# Swapping residues in an antibody against a Microbacterium DUF3562 protein

The target is a DUF3562 domain-containing protein from Microbacterium, or possibly one domain of it. The binder is an antibody Fv with a heavy chain (HC) and a light chain (LC).

Target: MTNEIDERASVAQITERLSTRYPHLDPRHVASVVAAAYDGMSTARVRDFVPVLVEREAKHRLRDEEARADRRIPA

Starting design: VH: EVQLVESGGGLVQPGGSLRLSCAASGFKLFTGDLHWVRQAPGKGLEWVASIFPFIDSTSYADSVKGRFTISADTSKNTAYLQMNSLRAEDTAVYYCARFIDYPLSEDDSDYWGQGTLVTVSS VL: DIQMTQSPSSLSASVGDRVTITCRASQSIYYYLAWYQQKPGKAPKLLIYSASNLPSGVPSRFSGSRSGTDFTLTISSLQPEDFATYYCQQHRSSVYTFGQGTKVEIK

The two are predicted to dock like this:
């Protein structure tokens, strides 16, 4: 059984991984996307998959965001 | 419905202290980024501080660093601004706000409280 | 800290005029810029997010654009209800900055 401390630690690691993947984004912005995905899981009955589902949702939102935004690479 | 309600403003002497509260409803403060913005009478907006409990992050404007402390009690869904060593130039209406600075959804809106007046005068 | 230089400080225009307000960032902020409208005695209201995007409920006469570190808010046909002060706000980093504001007066 994953406890709340382990769940939060796993979610924090998601933010770090995604910040590495999106180095042009402010890490705080990445954190806000992860936090929103995590908040959306607050009523999930089975908690063991929350980190996996949070990462999936956060990646989806970040990809959608980039598809809609100017894709120019910062100088 | 998201609401932010500030309280704790008032008249205080220079060098004094005051604590502002921002009671949030309609969203969880733990996963939310919350800001204090002030506006002196007849002047523009000045960002003051932010807290993002999810990552234990706080940030301050240079004009208040070392004198003001932002904090949150996520069990009460309430943020606080502790203001010490107050100066006349700290006189302003203080807003708490939740921005949509990072576009999470097109249907999100910014939320601001109605403001609480802090007057620092001898 | 990132400085936002907003111009003009104020302007007067007639109903129906095209109005342009600019902000310049002291360094690259990409598209992390918002525009806010504030009417007297009221809290600010978001007009534009991510430099050019309109939230639901904001009239289409408002638009935003970016060229490098220069950002522009345009009101294509000024209406009486657009009498307000407008602010840009950068949020590229954890320290946020507002421009000094532009007061728009209707003649």
């Amino acid at each position: 059984m994953t406890n709340e401390i382990d769940e939060r630690a796993s979610v924090a690691q998601i933010t770090e991984r995604l910040s590495t993947r999106y180095p042009h984004l402010d890490p705080r912005h990445v954190a806000s996307v992860v936090a929103a995905a995590y908040d959306g899981m607050s009523t999930a009955r089975v908690r063991d998959f929350v980190p996996v589902l949070v990462e999936r949702e956060a990646k989806h939102r970040l990809r959608d965001e980039e598809a809609r935004a100017d894709r120019r690479i910062p100088a | 419905e998201v609401q932010l309600v500030e309280s704790g403003g008032g008249l205080v002497q220079p060098g004094g202290s005051l604590r502002l509260s921002c009671a949030a409803s309609g969203f969880k403060l733990f996963t939310g980024d919350l800001h204090w913005v002030r506006q002196a009478p007849g002047k523009g907006l000045e960002w003051v501080a932010s807290i993002f409990p999810f990552i234990d992050s706080t940030s301050y404007a240079d004009s208040v660093k070392g004198r003001f402390t932002i904090s949150a009690d996520t069990s009460k869904n309430t943020a606080y601004l502790q203001m010490n060593s107050l100066r006349a130039e700290d006189t302003a209406v203080y807003y708490c706000a939740r921005f949509i600075d990072y576009p999470l959804s097109e249907d999100d809106s910014d939320y601001w409280g109605q403001g609480t007046l802090v007057t620092v005068s001898s | 800290d990132i400085q936002m230089t907003q111009s003009p400080s104020s302007l007067s225009a007639s109903v129906g005029d095209r109005v342009t307000i600019t902000c310049r960032a002291s360094q690259s902020i990409y598209y992390y810029l918002a525009w806010y409208q504030q009417k007297p005695g009221k809290a600010p209201k978001l007009l534009i997010y991510s430099a050019s995007n309109l939230p639901s409920g904001v009239p289409s006469r408002f638009s935003g654009s970016r060229s490098g570190t220069d950002f522009t808010l345009t009101i294509s046909s000024l209406q009486p209800e657009d009498f307000a002060t407008y602010y840009c706000q950068q949020h590229r980093s954890s320290v946020y900055t507002f421009g000094q504001g532009t007061k728009v007066e209707i003649k």

The site is largely helical. Initially, the HC covers Arg8, Val11 and a stretch from Arg28 to Asp39, while LC tyrosines meet Leu25, Ala69 and Pro74. Binder residues always carry HC or LC, other residues are the target's, and numbering is sequential along each chain.

All structures and effects described here are computed from models of the interface, not measured. Each trial is compared with the current lead, the best design up to that point.

## HC Ser50Asp + Tyr102Thr + Pro103Ile

What happens when CDR-H2 gains an acid and CDR-H3 loses two rings?

Result: Predicted affinity decreases. HC Asp50 turns a hydrogen bond with Arg28 into a salt bridge, but HC Thr102 gives up the tyrosine's packing against His29, and HC Ile103 only grazes Arg61. The lost aromatic contact may outweigh the new charge pair.

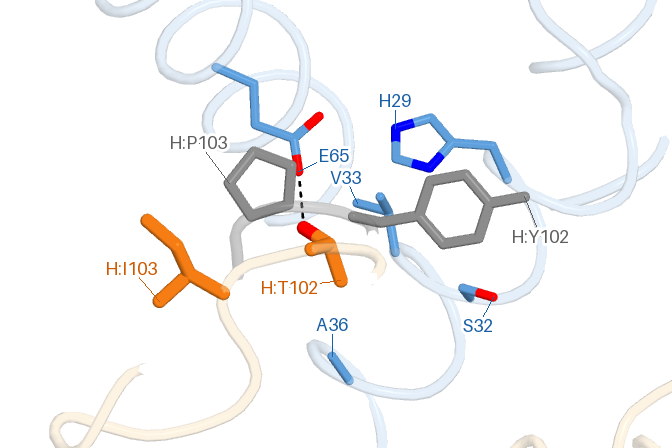
HC Tyr102Thr + Pro103Ile near His29, Ser32 and Glu65, with the old binder laid onto the new pose, old side chains gray, new ones orange and target residues blue. These views use one predicted model apiece and draw its polar contacts as dashes; the text follows the consensus of the predictions, so the two can differ.

## HC Ile51Thr + Tyr102Ser + Leu104Ile

How do two polar replacements and a leucine isomer fare?

Result: Predicted affinity decreases sharply, and the complex cannot be modelled reliably. HC Ile51 and HC Leu104 only brush the target in the lead, so removing the HC Tyr102 ring from His29 is the likeliest cause.

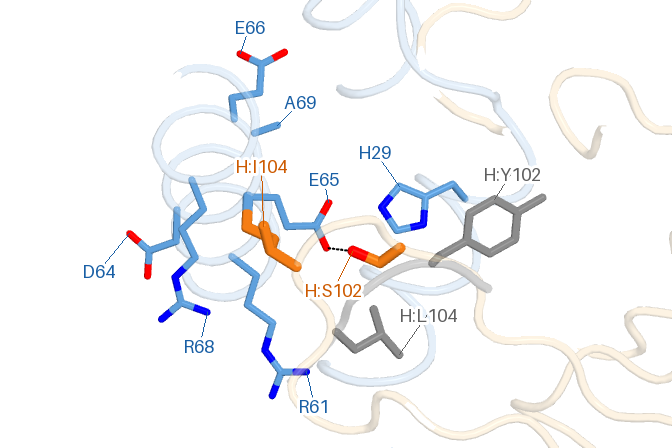
HC Tyr102Ser + Leu104Ile with His29, Arg61 and Glu65.

## HC Phe30Asp + Thr31Trp + LC Ser93Lys

What follows from remodelling CDR-H1 and adding a lysine to CDR-L3?

Result: There is a large decrease in predicted affinity, with no dependable pose. The swaps remove the HC Phe30 ring from Arg8 and the HC Thr31 hydroxyl from Asp39. Tryptophan may also be too bulky beside Ala35. LC Ser93 has little contact to lose.

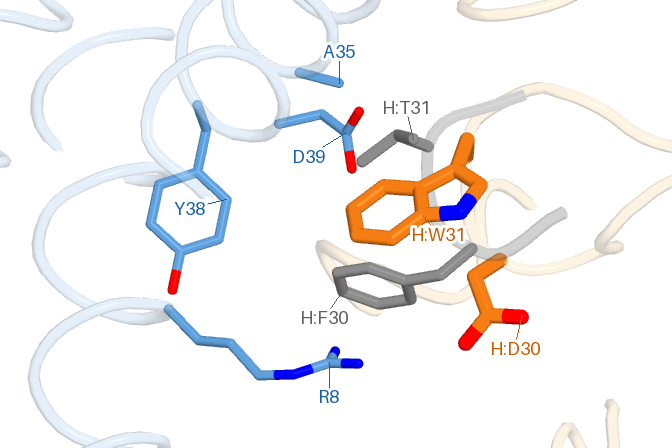
HC Phe30Asp + Thr31Trp beside Arg8, Ala35 and Asp39.

## HC Phe30Tyr + Leu104Arg

What do a hydroxyl in CDR-H1 and an arginine in CDR-H3 do?

Result: Predicted affinity increases, and this becomes the current lead. HC Tyr30 keeps a ring against Arg8, while the long HC Arg104 rests on Ala36, which leucine scarcely reaches. LC Tyr32 gains a hydrogen bond to His29, although HC Ser50 and HC Phe52 let go of Arg28. The two swaps' contributions cannot be separated.

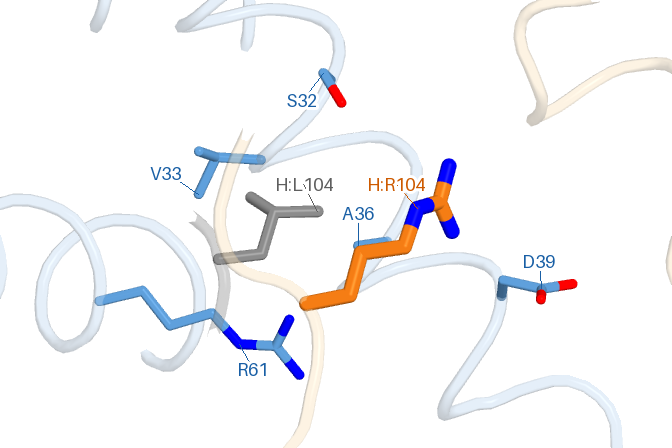
HC Leu104Arg near Ser32, Ala36 and Asp39.

## HC Asp33Pro + LC Asn53Ser

How does the design respond to proline in CDR-H1 and serine in CDR-L2?

Result: Predicted affinity is about unchanged, so the lead stays. In this lead, HC Asp33 has no lasting contact, and the proline makes none either. LC Ser53 adds a hydrogen bond to Arg72, with no evident net benefit.

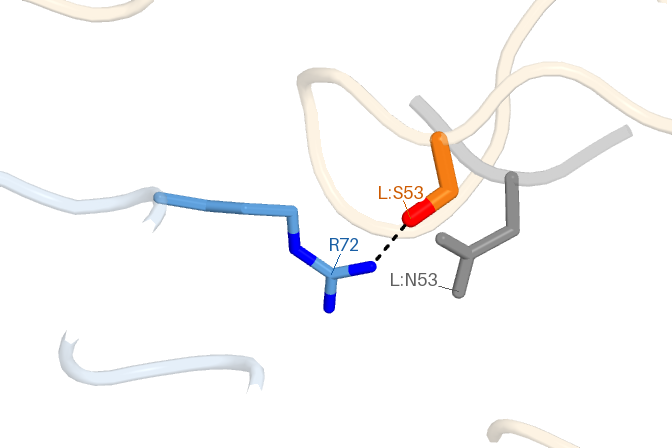
LC Asn53Ser beside Arg72.

## HC Phe52Tyr + LC Tyr31Ala + Tyr32Trp

What happens when three interface rings are altered together?

Result: A steep decrease in predicted affinity comes with a shifted pose. HC Tyr52 meets Arg28 instead of Ala31, Ser32 and Ala35. LC Ala31 cannot reach His29 or Ala69. LC Trp32 lies against Leu25 and, lacking tyrosine's hydroxyl, makes neither hydrogen bond to His29 or the Asp26 backbone. Any of these losses could matter.

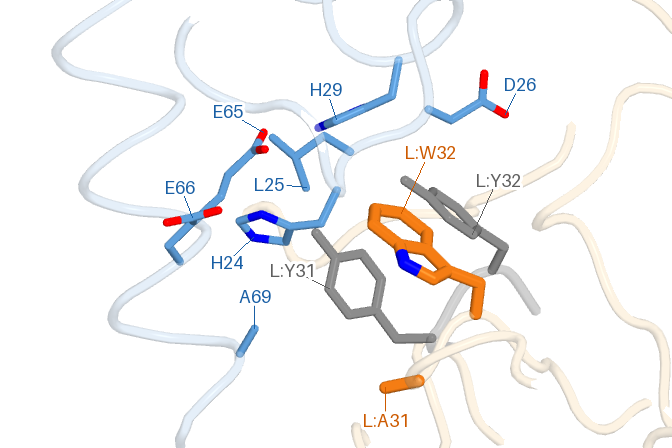
LC Tyr31Ala + Tyr32Trp near Leu25, Asp26, His29 and Ala69.

## HC Ser105Tyr + Asp107Phe + LC Ser93Asn

What comes of two more rings in CDR-H3 and an amide in CDR-L3?

Result: Predicted affinity increases, and all three swaps are carried forward. Where serine makes no lasting contact, HC Tyr105 leans on Arg61 and hydrogen-bonds to Asp64, and neighbouring HC Glu106 now pairs with Arg61. HC Phe107 stays clear of the target, while the backbone hydrogen bond at LC 93 moves from Arg28 to Asp26. The wider CDR-H3 footprint plausibly explains the gain, though no swap is tested alone.

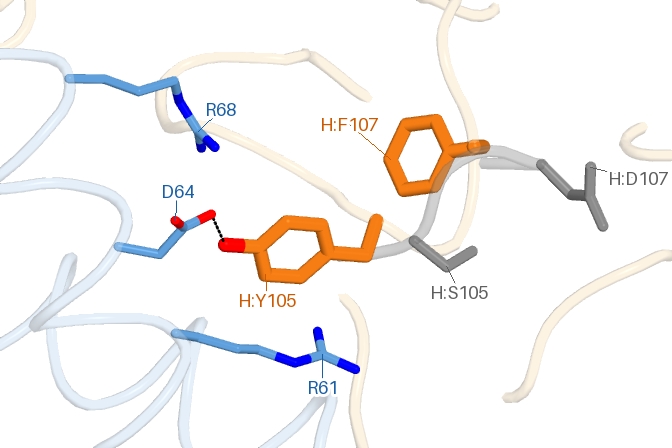
HC Ser105Tyr + Asp107Phe near Arg61, Asp64 and Arg68.

## HC Asp101Tyr + LC His91Ser + Val95Leu

How do swaps at the fringes of both CDR3 loops fare?

Result: Predicted affinity holds roughly level, and the lead is kept. HC 101 and LC 95 stay off the target, and LC 91 only skims Asp26. New hydrogen bonds elsewhere, to Arg28 and Ser32, may offset losses that include the HC Asp33 salt bridge with Arg28.

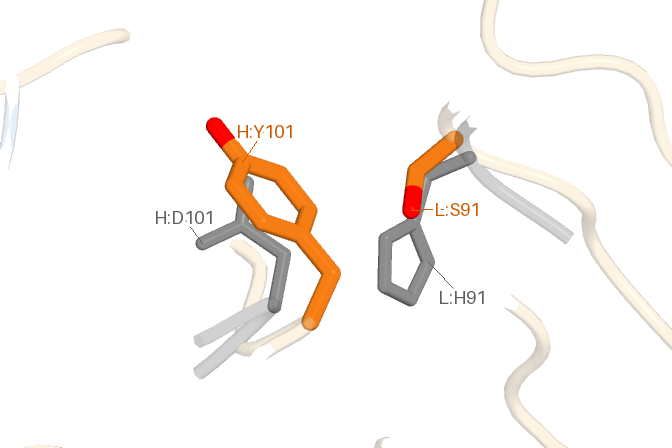
HC Asp101Tyr + LC His91Ser, with no target residue close enough to draw.

## HC Thr31Asp + LC Tyr32Ser

What do an acid in CDR-H1 and a serine in CDR-L1 bring?

Result: Predicted affinity decreases greatly, and no trustworthy pose emerges. HC Asp31 replaces a hydrogen-bond partner of Asp39 with a like charge, which may repel it. LC Ser32 is probably too short to bridge Asp26 and His29 as tyrosine does.

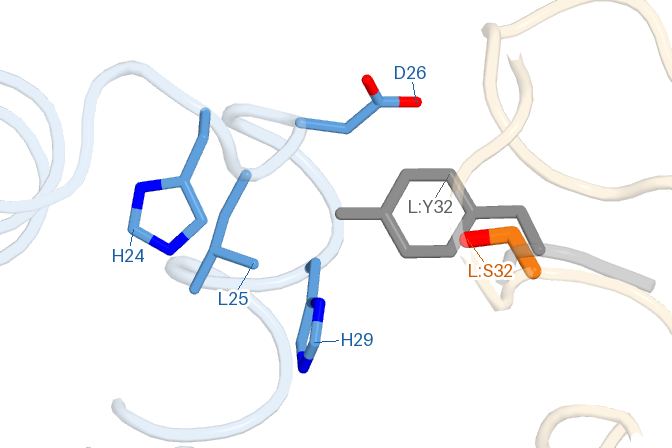
LC Tyr32Ser laid onto the earlier design's pose, near Asp26 and His29.

## HC Asp101Tyr + LC His91Ser

What does this pair do with LC Val95 left in place?

Result: Again, predicted affinity hardly moves, suggesting that valine and leucine serve equally at LC 95. HC Tyr101 brushes Arg28 and Ser32, and LC Ser91 skims Asp26. Hydrogen bonds to Ser32 appear elsewhere as salt bridges to Arg28 and Asp26 disappear.

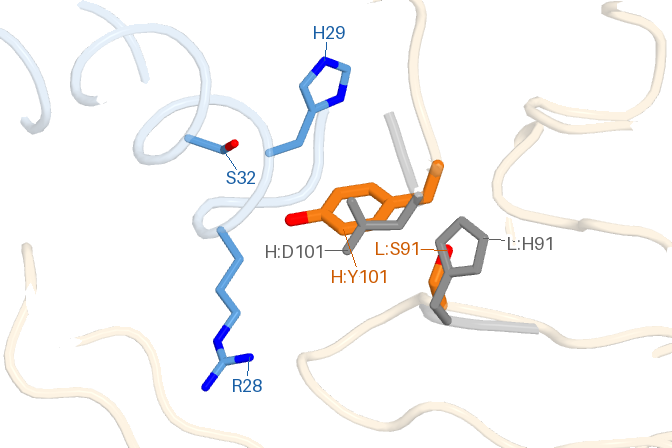
HC Asp101Tyr + LC His91Ser with Arg28, His29 and Ser32.

## HC Thr31Ile + Phe52Met + LC Tyr31Leu

What happens with nonpolar, ringless side chains at three contact positions?

Result: The decrease in predicted affinity is large, and the binder repositions. HC Ile31 touches Asp39 but cannot hydrogen-bond to it, HC Met52 loses Ala35, and LC Leu31 trades His29 for Arg68. HC Phe54 also leaves Ala35 and Tyr38. Hydrophobicity alone seems a poor substitute for the original shapes and hydroxyls.

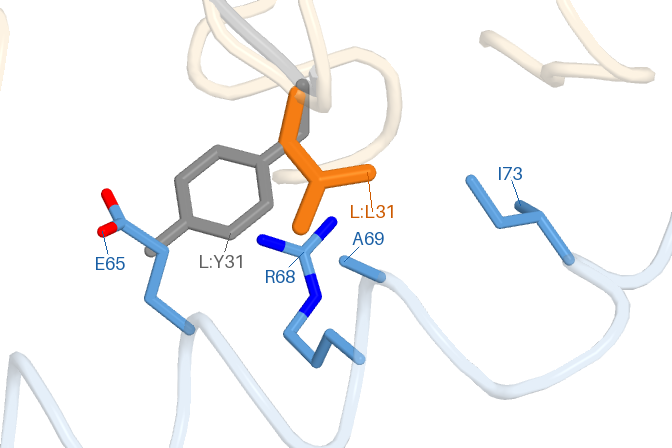
LC Tyr31Leu near Arg68 and Ala69, with the old binder laid onto the new pose.

## HC Tyr30Ala + LC Tyr32Asn + Asn53Tyr

What if both CDR1 loops give up a tyrosine and CDR-L2 gains one?

Result: Predicted affinity decreases steeply. HC Ala30 falls away from Arg8, and LC Asn32 holds neither Asp26 nor His29. LC Tyr53 rests against Arg72 in place of a hydrogen bond, apparently little compensation for two lost rings.

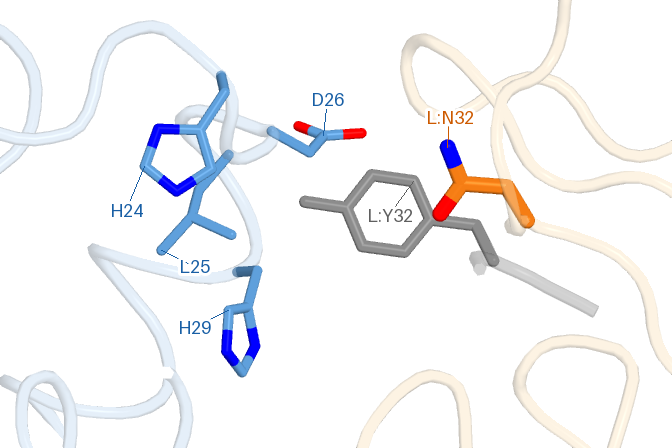
LC Tyr32Asn near Asp26 and His29.

## LC His91Ser + Ser94Asp

How does CDR-L3 respond to a serine and an added acid?

Result: Predicted affinity decreases. LC Ser91 still skims Asp26, and LC Asp94 presses against Arg28 without a salt bridge, while LC Tyr31 and LC Tyr32 lose interactions with His29. Since LC His91Ser appears in two neutral trials, the aspartate is the likelier cause, perhaps because Asp26 is nearby.

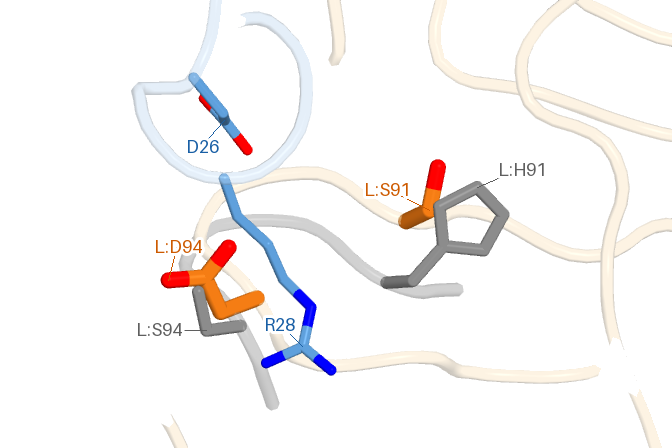
LC His91Ser + Ser94Asp beside Asp26 and Arg28.

## HC Tyr102Asp + LC Pro55Tyr

What follows from an acid in CDR-H3 and a tyrosine in CDR-L2?

Result: Predicted affinity suffers a large decrease. HC Asp102 abandons the tyrosine's contacts with Arg28 and His29 and only grazes Arg68, and the HC Glu106 salt bridge with Arg61 breaks. LC 55 contacts nothing either way. All three replacements of HC Tyr102 accompany losses, suggesting that its ring matters.

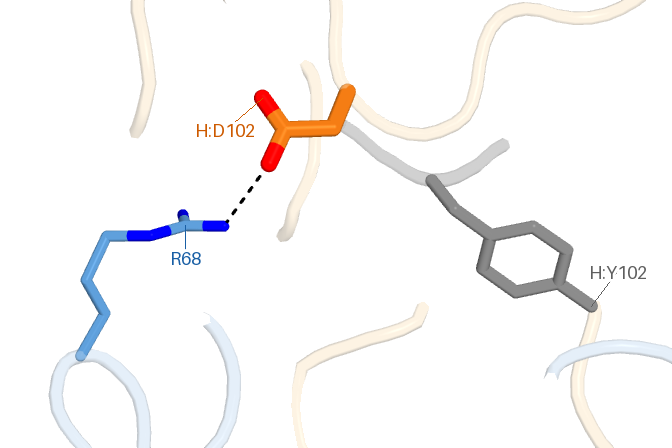
HC Tyr102Asp near Arg68, with the old binder laid onto the new pose.

## LC Ser52His + Arg92Tyr

What do rings at two polar LC contacts do?

Result: Predicted affinity decreases sharply as the pose moves. LC His52 loses serine's hydrogen bond to Arg72. LC Tyr92 keeps the bond to the His24 backbone but, being uncharged, forfeits the Asp26 salt bridge. CDR-H3 also loses contacts with His29, Arg61 and Glu65, so the damage may extend beyond the swapped sites.

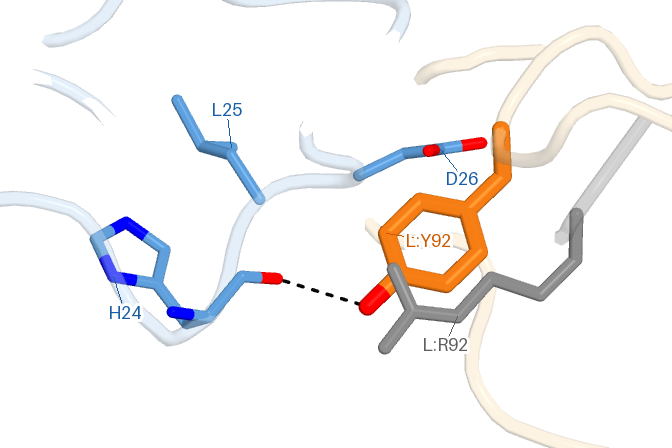
LC Arg92Tyr beside His24, Leu25 and Asp26.

## HC Tyr30Phe + Phe52Asn + Tyr105Gly

How does trimming a side chain in each HC loop play out?

Result: The binder shifts, with a large decrease in predicted affinity. HC Phe30 moves from Arg8 to Ala35 and Asp39. HC Asn52 hydrogen-bonds to Ser32 and the Arg28 backbone but uncovers Ala31 and Ala35, and HC Gly105 releases Arg61 and Asp64. Phenylalanine at HC 30 reaches Arg8 in the starting design, so the other swaps are the stronger suspects.

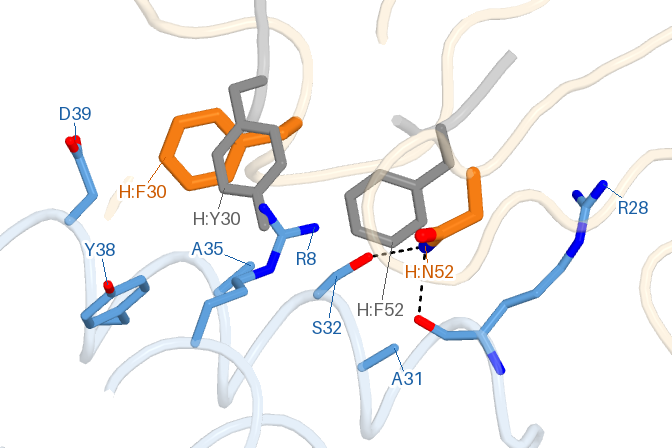
HC Tyr30Phe + Phe52Asn near Arg8, Arg28, Ser32 and Ala35.

## HC Tyr30Phe + Phe54Arg + LC Tyr96Lys

What happens when two rings become positive charges and a third loses its hydroxyl?

Result: Predicted affinity decreases heavily, in an altered pose. HC Arg54 pairs with Asp39 but vacates the patch of Val11, Val34 and Tyr38, which probably needs a nonpolar partner. HC Phe30 leaves Arg8, LC Lys96 loses tyrosine's hydrogen bond to Arg28, and HC Thr31 slips off Ala35 and Asp39.

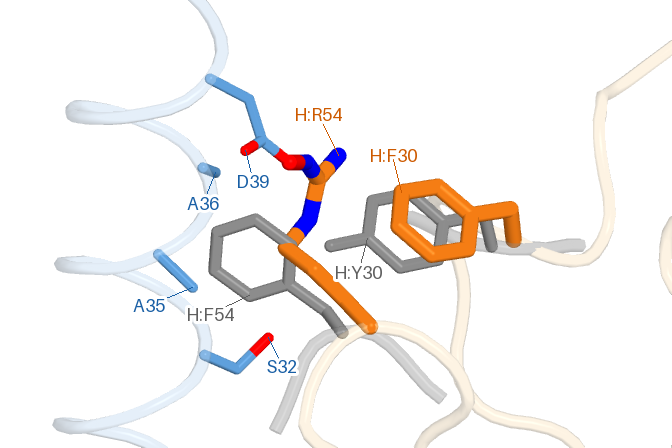
HC Tyr30Phe + Phe54Arg near Ala35, Ala36 and Asp39, with the old binder laid onto the new pose.

## The final design

The best design overall carries HC Phe30Tyr + Leu104Arg + Ser105Tyr + Asp107Phe + LC Ser93Asn. Its predicted affinity is far higher than the starting design's, and its interface is modelled with confidence.

Final design: VH: EVQLVESGGGLVQPGGSLRLSCAASGFKLYTGDLHWVRQAPGKGLEWVASIFPFIDSTSYADSVKGRFTISADTSKNTAYLQMNSLRAEDTAVYYCARFIDYPRYEFDSDYWGQGTLVTVSS VL: DIQMTQSPSSLSASVGDRVTITCRASQSIYYYLAWYQQKPGKAPKLLIYSASNLPSGVPSRFSGSRSGTDFTLTISSLQPEDFATYYCQQHRNSVYTFGQGTKVEIK

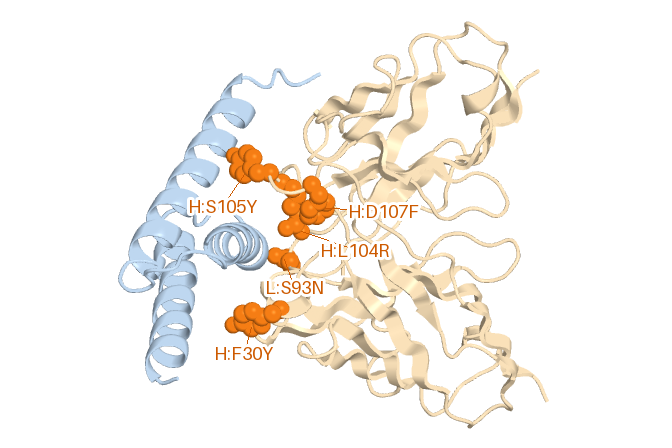
The whole final complex, with the target pale blue, the binder pale orange and side chains that differ from the start as orange spheres.

## What this target wants from a binder

The predictions favor a broad aromatic surface, though grouped swaps make each position's role an inference. HC Phe52 and HC Phe54 cover the helical face around Ala31, Val34, Ala35 and Tyr38. HC Tyr30 meets Arg8, while HC Tyr102 and LC Tyr31 flank His29.

Polar partners complete the fit: small HC Thr31 for Asp39, LC Tyr32 for Asp26 and His29, positive LC Arg92 for Asp26, LC Tyr96 for Arg28 and LC Ser52 for Arg72. HC Tyr105 and HC Glu106 extend the interface to Arg61, with the tyrosine also bonding to Asp64.

The models tolerate the tested changes at HC 33, HC 101, LC 91 and LC 95. They disfavor removing the contacting rings, putting bulk or acid at HC 31, adding acid at LC 94, and giving up aromatic packing to gain a salt bridge.